# Mutating a minibinder against NlpE

The binder covered a patch of strands and neighbouring loops on the copper resistance protein NlpE from Pasteurellaceae. This surface offered exposed tyrosines, aliphatic side chains and accessible backbone, interspersed with acidic and basic groups.

Target sequence: MKKIALVGFTAAILSACSLLPQKSVTGTYAGELPCADCEKIQAKLTLNADKTYQYDTVYFKDKKEYAYRDNGTYSWEPNKTNVIRLEKASGNLAFQVSDSHVEICDPNGNTVKSKHNYKLQKVR

Starting 68-residue minibinder: SKYKYYAKVYIKEGRIDYFFYDAETNALLGMGHPPDEVANDKELLRQYIAKIFDISPDDLDVIVDVIQ

Computed backbone of the complex, before any changes:
């Protein structure tokens, strides 16, 4: 009879090594967007960890400033890589989020090539 | 769509924004803020946006959305 009694020791499971994605979508992104009928649009998008957003725009037209603020929630666009959509924002905008910037998507949540700069750079 | 372009116009709490798109590619070709004088008339919006982008109004589909 050569049965070694099973040692009652369960090996500790080393499962802690998969927890370190270091990027975060939270932050503040800012930049200048092109304006077809004004001088420029200054834009700032703040994304919070609780899935809320604040989107601030200032339109510069005829020596005047028109400031707007949208608040709401954002959600991940289904079946898209790193795309969020702003609920109830003007434009119902979708953004592709990267480590350094966000970029305005088309209405279907796709990025497209453009001669225009639709990127907002992460500032904090 | 039979149109070459479309514009989405959003009206929220007294502000109006528009986004102008290529109908084939969905590329965002421009955005802006129409004057209050055209804000409540879809045909005036069409004429205004068509003029801004130097296109025929007949090539432009205008879609208005009022956001609460």
């Amino acid at each position: 009879m050569k049965k070694i009694a099973l040692v009652g020791f369960t090996a500790a499971i080393l499962s802690a090594c998969s927890l370190l994605p270091q990027k975060s979508v939270t932050g503040t992104y800012a930049g200048e967007l092109p304006c077809a009928d004004c001088e420029k649009i200054q834009a700032k998008l703040t994304l919070n960890a609780d899935k809320t957003y604040q989107y601030d725009t200032v339109y510069f037209k005829d020596k005047k400033e028109y400031a707007y603020r949208d608040n709401g929630t954002y959600s991940w666009e289904p079946n898209k890589t790193n795309v969020i959509r702003l609920e109830k924002a003007s434009g119902n905008l979708a953004f592709q989020v990267s480590d350094s910037h966000v970029e305005i998507c088309d209405p279907n949540g796709n990025t497209v090539k453009s001669k225009h700069n639709y990127k907002l750079q992460k500032v904090r | 769509s039979k149109y070459k372009y479309y514009a989405k116009v959003y009206i929220k709490e007294g502000r109006i924004d528009y986004f102008f798109y290529d109908a084939e590619t969905n590329a965002l070709l421009g955005m802006g803020h129409p004057p209050d004088e055209v804000a409540n008339d879809k045909e005036l919006l069409r004429q205004y946006i068509a003029k801004i982008f130097d296109i025929s109004p007949d090539d432009l589909d205008v879609i208005v959305d009022v956001i609460q």

All structures and binding changes described here were computational predictions, not experimental observations. Each step mutated the incumbent, the best design so far, and was compared with it.

## Step 1: Y10L, Y18R, G30F

Together, Y10L, Y18R and G30F were predicted to be deleterious and were dropped. Binder Y18 had packed against and hydrogen-bonded to target D37; arginine found no steady partner, despite its complementary charge. Binder L10 kept target G91 but lost S90, while binder F30 reached target A36. The pose also shifted, obscuring individual effects.

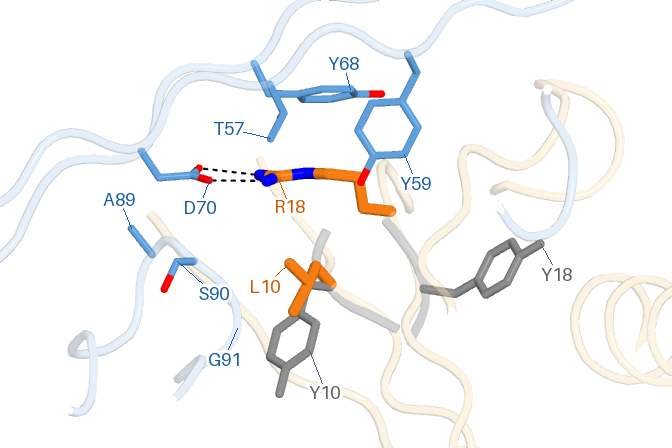
Y18R and Y10L near target Y59, S90 and G91, with the old binder laid onto the new pose (old side chains gray, new orange, target residues blue). Only one of the repeated predictions is pictured each time, with dashes for its possible hydrogen bonds; the discussion ignores those that don't recur across predictions.

## Step 2: N26D

N26D was superior by the score and entered the incumbent. This binder loop residue traded packing against target D106 for a hydrogen bond to target N108. A carboxylate accepts hydrogen bonds well, which may explain the gain.

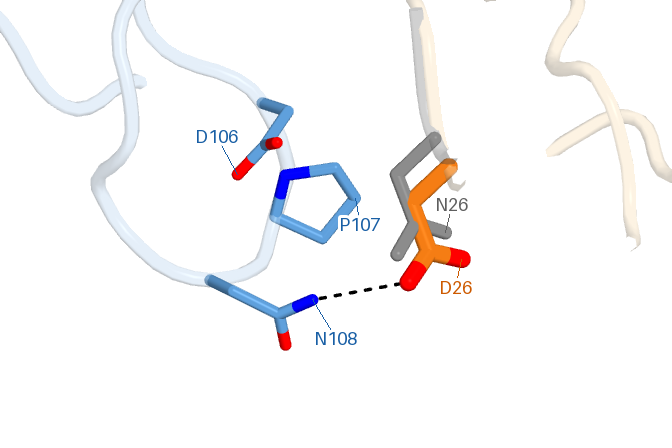
N26D beside target D106, P107 and N108.

## Step 3: Y18R, L29T, Y48R

Y18R, L29T and Y48R brought a large predicted loss and were discarded. The mutant could not be placed reliably, so its contacts were unknown. Both binder tyrosines had hydrogen-bonded to target D37, whereas binder L29 only grazed the target, making the tyrosine replacements plausible but unproven causes.

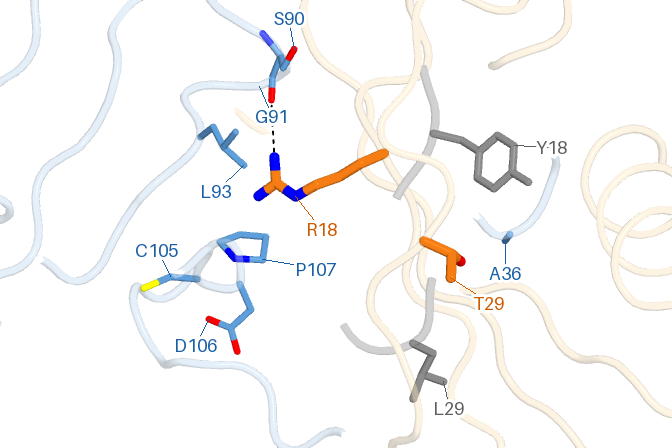
Y18R and L29T, with target A36, S90, L93 and P107.

## Step 4: Y48F

The predicted effect of Y48F was negative, so tyrosine stayed in the binder's helix. Phenylalanine still packed against target D37 but could not hydrogen-bond to it. Since only the hydroxyl was removed, that bond probably mattered.

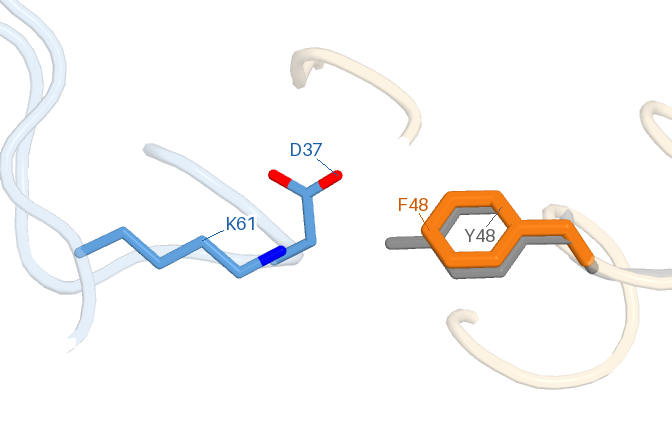
Y48F beside target D37 and K61.

## Step 5: Y10M

Y10M was far inferior by the score and was rejected. On the binder's first strand, tyrosine had lain across target S90, G91 and N92; methionine lost N92. A flat, rigid ring may cover this loop better than a flexible chain. Elsewhere, binder R15 gained a hydrogen bond to target T57, and binder L28 left target V112.

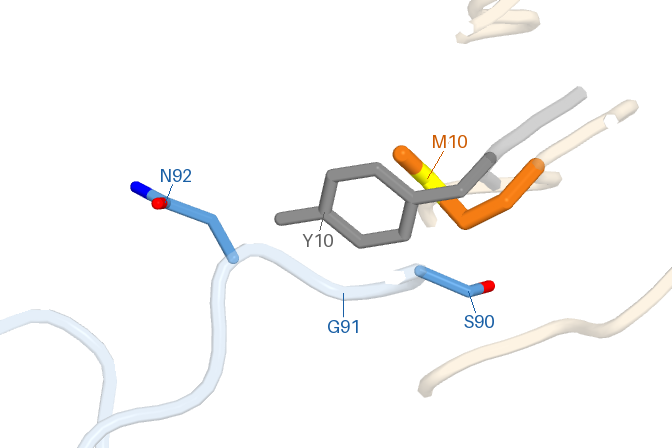
Y10M against target S90, G91 and N92.

## Step 6: K12E, D26K, G32E

K12E, D26K and G32E were predicted to be strongly deleterious and were not kept. No trustworthy pose emerged. Binder K12 had formed a salt bridge with target D70, binder D26 had bonded to target N108, and binder G32 had sat near target D37. Repulsion between the new glutamates and those target aspartates was one possible cause.

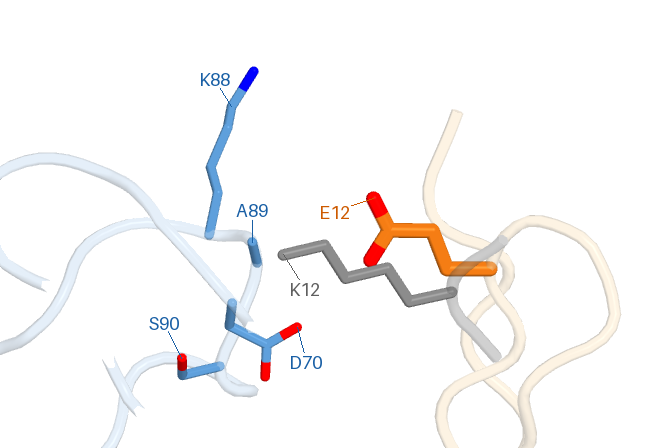
K12E with target D70 and K88.

## Step 7: D17P, D65E, I67V

D17P, D65E and I67V gave a predicted gain, and all were carried forward. In a binder loop, D17 had hydrogen-bonded to target Y59 and S90; proline instead packed against target Y59 and Y68, a nonpolar ring meeting aromatic ones. On the binder's last strand, E65 and V67 only brushed the target, although I67 had packed against target K88.

Binder K12 moved its hydrogen bond from the backbone of target K88 to that of R69, while binder M31 and H33 gained packing on target L33 and Y66, respectively. No single mutation could be credited.

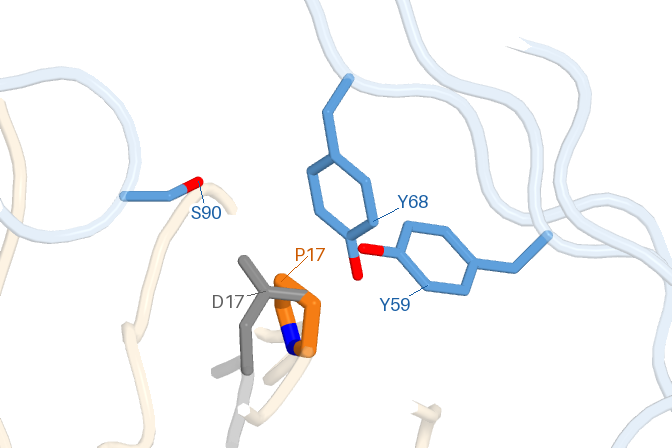
D17P beside target Y59, Y68 and S90.

## Step 8: Y10F, D36R, Y48A

The predicted effect of Y10F, D36R and Y48A was strongly negative, leaving the incumbent unchanged. Each removed polar contacts: binder Y10 had bonded to the backbone of target S90, binder D36 to target K64 and Y66, and binder Y48 to target D37 and K61. Phenylalanine still lay on the target loop, but neither arginine nor alanine held a contact.

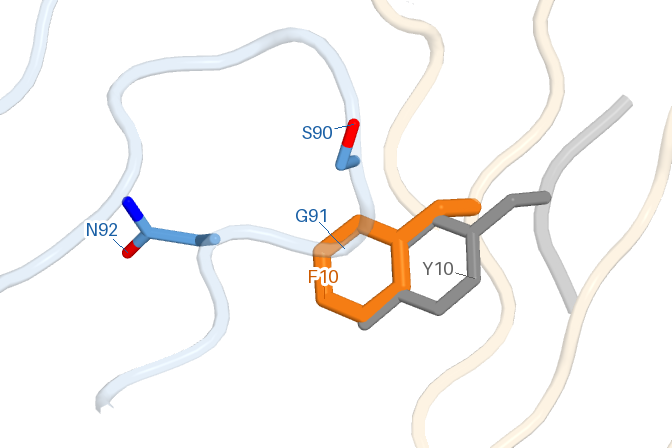
Y10F against target S90, G91 and N92.

## Step 9: Y10T, R15Q, L29W

Y10T, R15Q and L29W were far inferior by the score and were set aside. Binder W29 gained packing on target D106, P107 and Y118, and binder Q15 retained target Y68. However, the binder shifted, its T10 lost target S90, and its P17 left target Y59 and Y68. New packing in one region may have come at another's expense.

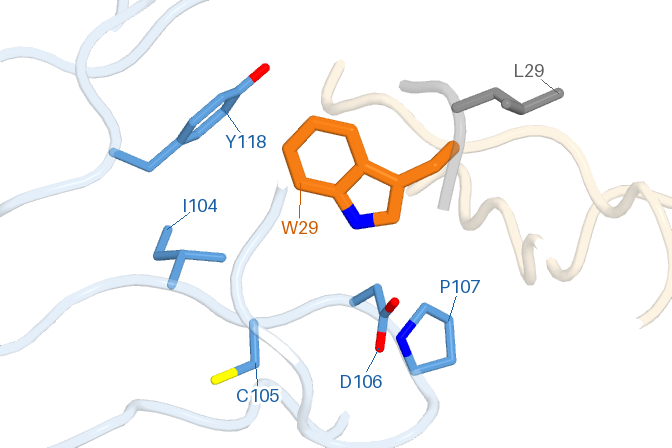
L29W near target D106, P107 and Y118, with the old binder overlaid on the new pose.

## Step 10: L28N, P35N, F53L

A large predicted loss followed L28N, P35N and F53L, and none was retained. Binder N28 added hydrogen bonds to target S114 and Y118, binder L53 touched target D37 as well as A36, and binder N35 made no lasting contact. Meanwhile, the pose moved and binder Y10, K12 and P17 lost contacts, perhaps outweighing the additions.

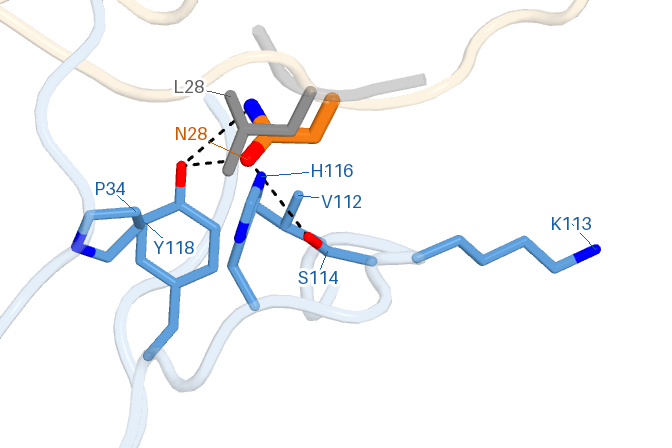
L28N near target V112, S114 and Y118, with the old binder overlaid on the new pose.

## Step 11: P17T

P17T was predicted to be neutral, so proline remained. Threonine kept the packing against target Y59 but not Y68, suggesting that neither the proline ring nor that second contact was essential.

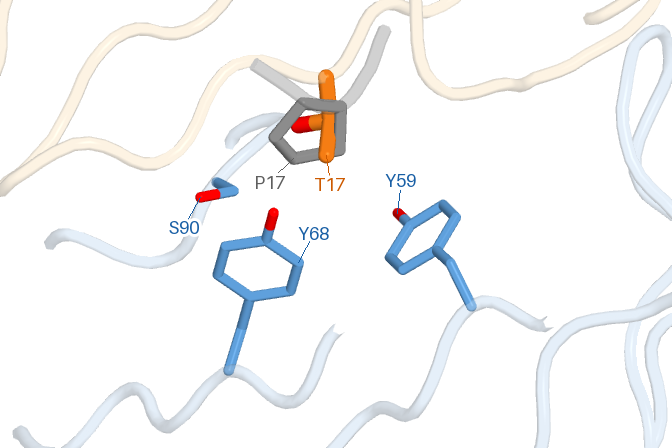
P17T beside target Y59, Y68 and S90.

## Step 12: H33L

H33L was about level by the score and was not adopted. Leucine preserved this binder loop's backbone hydrogen bonds to target D37 and K61 and its packing on target Y59, Y66 and Y68. The histidine side chain's hydrogen bond to target Y68 therefore appeared dispensable.

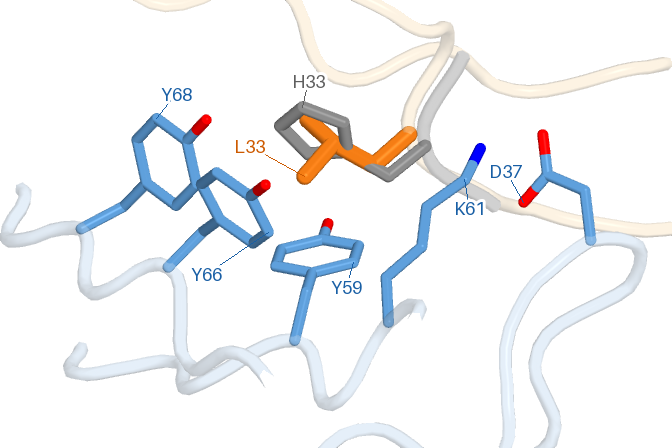
H33L among target D37, Y59, K61, Y66 and Y68.

## Step 13: D36G

D36G was predicted to be strongly deleterious, so aspartate stayed. Glycine gave up the salt bridge to target K64, along with hydrogen bonding and packing to target Y66. This lone mutation suggested that the aspartate anchored its binder loop, although glycine's flexibility could also have contributed.

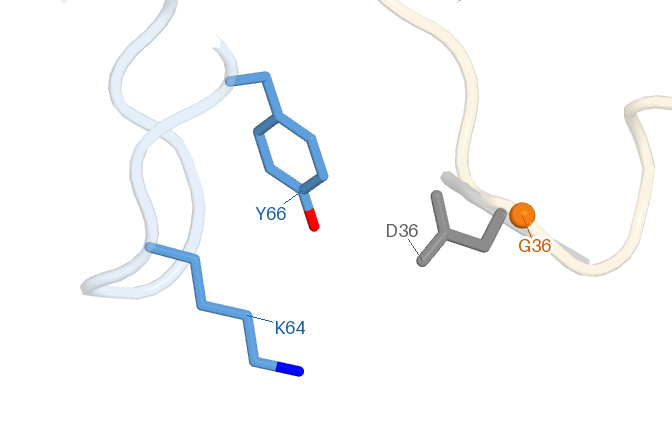
D36G beside target K64 and Y66.

## Step 14: I16L

I16L brought no clear predicted change, and the incumbent stood. The backbone of binder I16 had hydrogen-bonded to target Y68, which leucine scarcely reached. The contacts did not explain this tolerance.

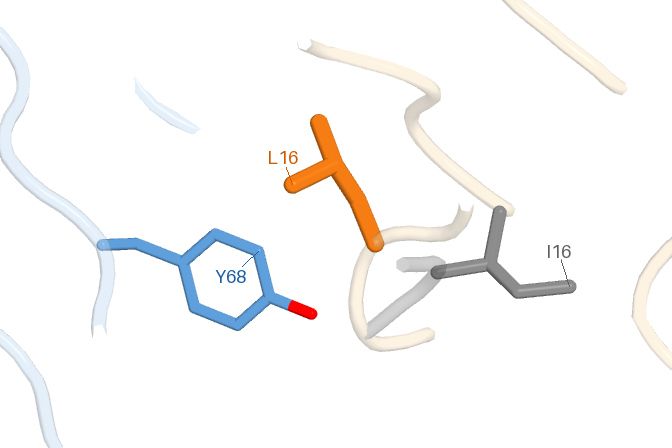
I16L beside target Y68.

## Step 15: F19H

The predicted effect of F19H was neutral, and phenylalanine was kept. On the binder's second strand, histidine largely withdrew from target S90 and L93, while binder M31 gained packing on target I104. Either the old packing mattered little or the new contact compensated.

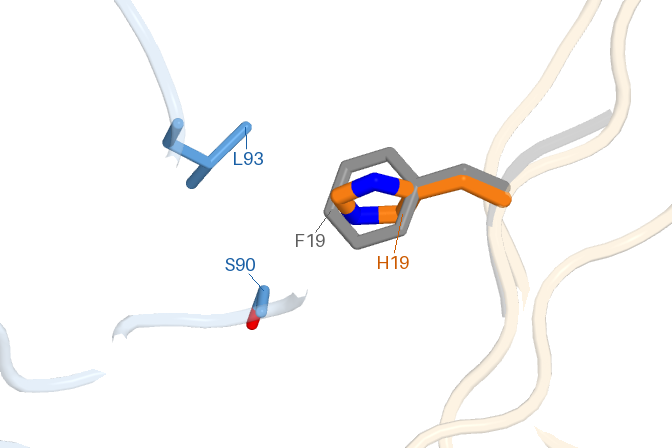
F19H near target S90 and L93.

## Step 16: K12E, F19Y, G30L

K12E, F19Y and G30L were inferior by the score and were rejected. Binder E12 put a like charge beside target D70, where lysine had formed a salt bridge. Binder Y19 kept target L93 and exchanged S90 for G91, while binder L30 gained packing on target P34, C35, A36 and H116. Repulsion plausibly outweighed that packing, but K12E was never tested alone.

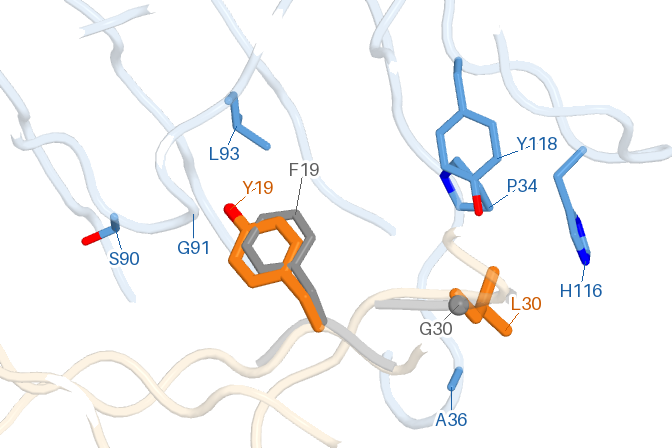
F19Y and G30L with target P34, A36, G91, L93 and H116.

## The resulting design: D17P, N26D, D65E, I67V

The overall best design was the incumbent from step 7, which included N26D from step 2. It was far superior to the start by the score, and its interface was predicted with confidence.

Final sequence: SKYKYYAKVYIKEGRIPYFFYDAETDALLGMGHPPDEVANDKELLRQYIAKIFDISPDDLDVIVEVVQ

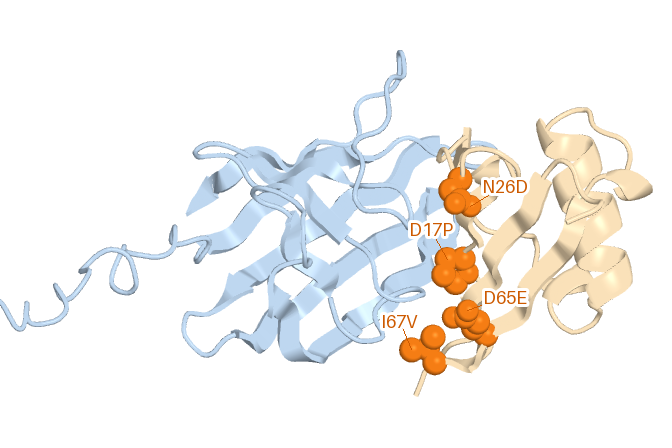
The whole final complex, with the target pale blue, the binder pale orange and the side chains changed by D17P, N26D, D65E and I67V as orange spheres.

## What this target wants from a binder

In single mutations, the predictions favored a binder with tyrosine at 10 over target S90 and G91, aspartate at 26 beside target N108, aspartate at 36 against target K64 and Y66, and tyrosine at 48 bonding to target D37. Combined mutations gave less direct support for binder Y18, also at target D37, and binder K12 opposite target D70.

Against the target's tyrosines, the predictions accepted proline or threonine at binder position 17 and histidine or leucine at 33, suggesting that packing mattered more there than identity. Binder positions 16 and 19 each tolerated a substitution. Binder M31, I52 and F53 supplied nonpolar contacts around target L33, A36 and I41, though their individual importance went untested.

The predictions disfavored losing the ring at binder position 10, the carboxylate at 36 or the hydroxyl at 48, and probably placing an acid opposite target D70. They also disfavored combinations that added contacts while shifting the binder away from its established ones.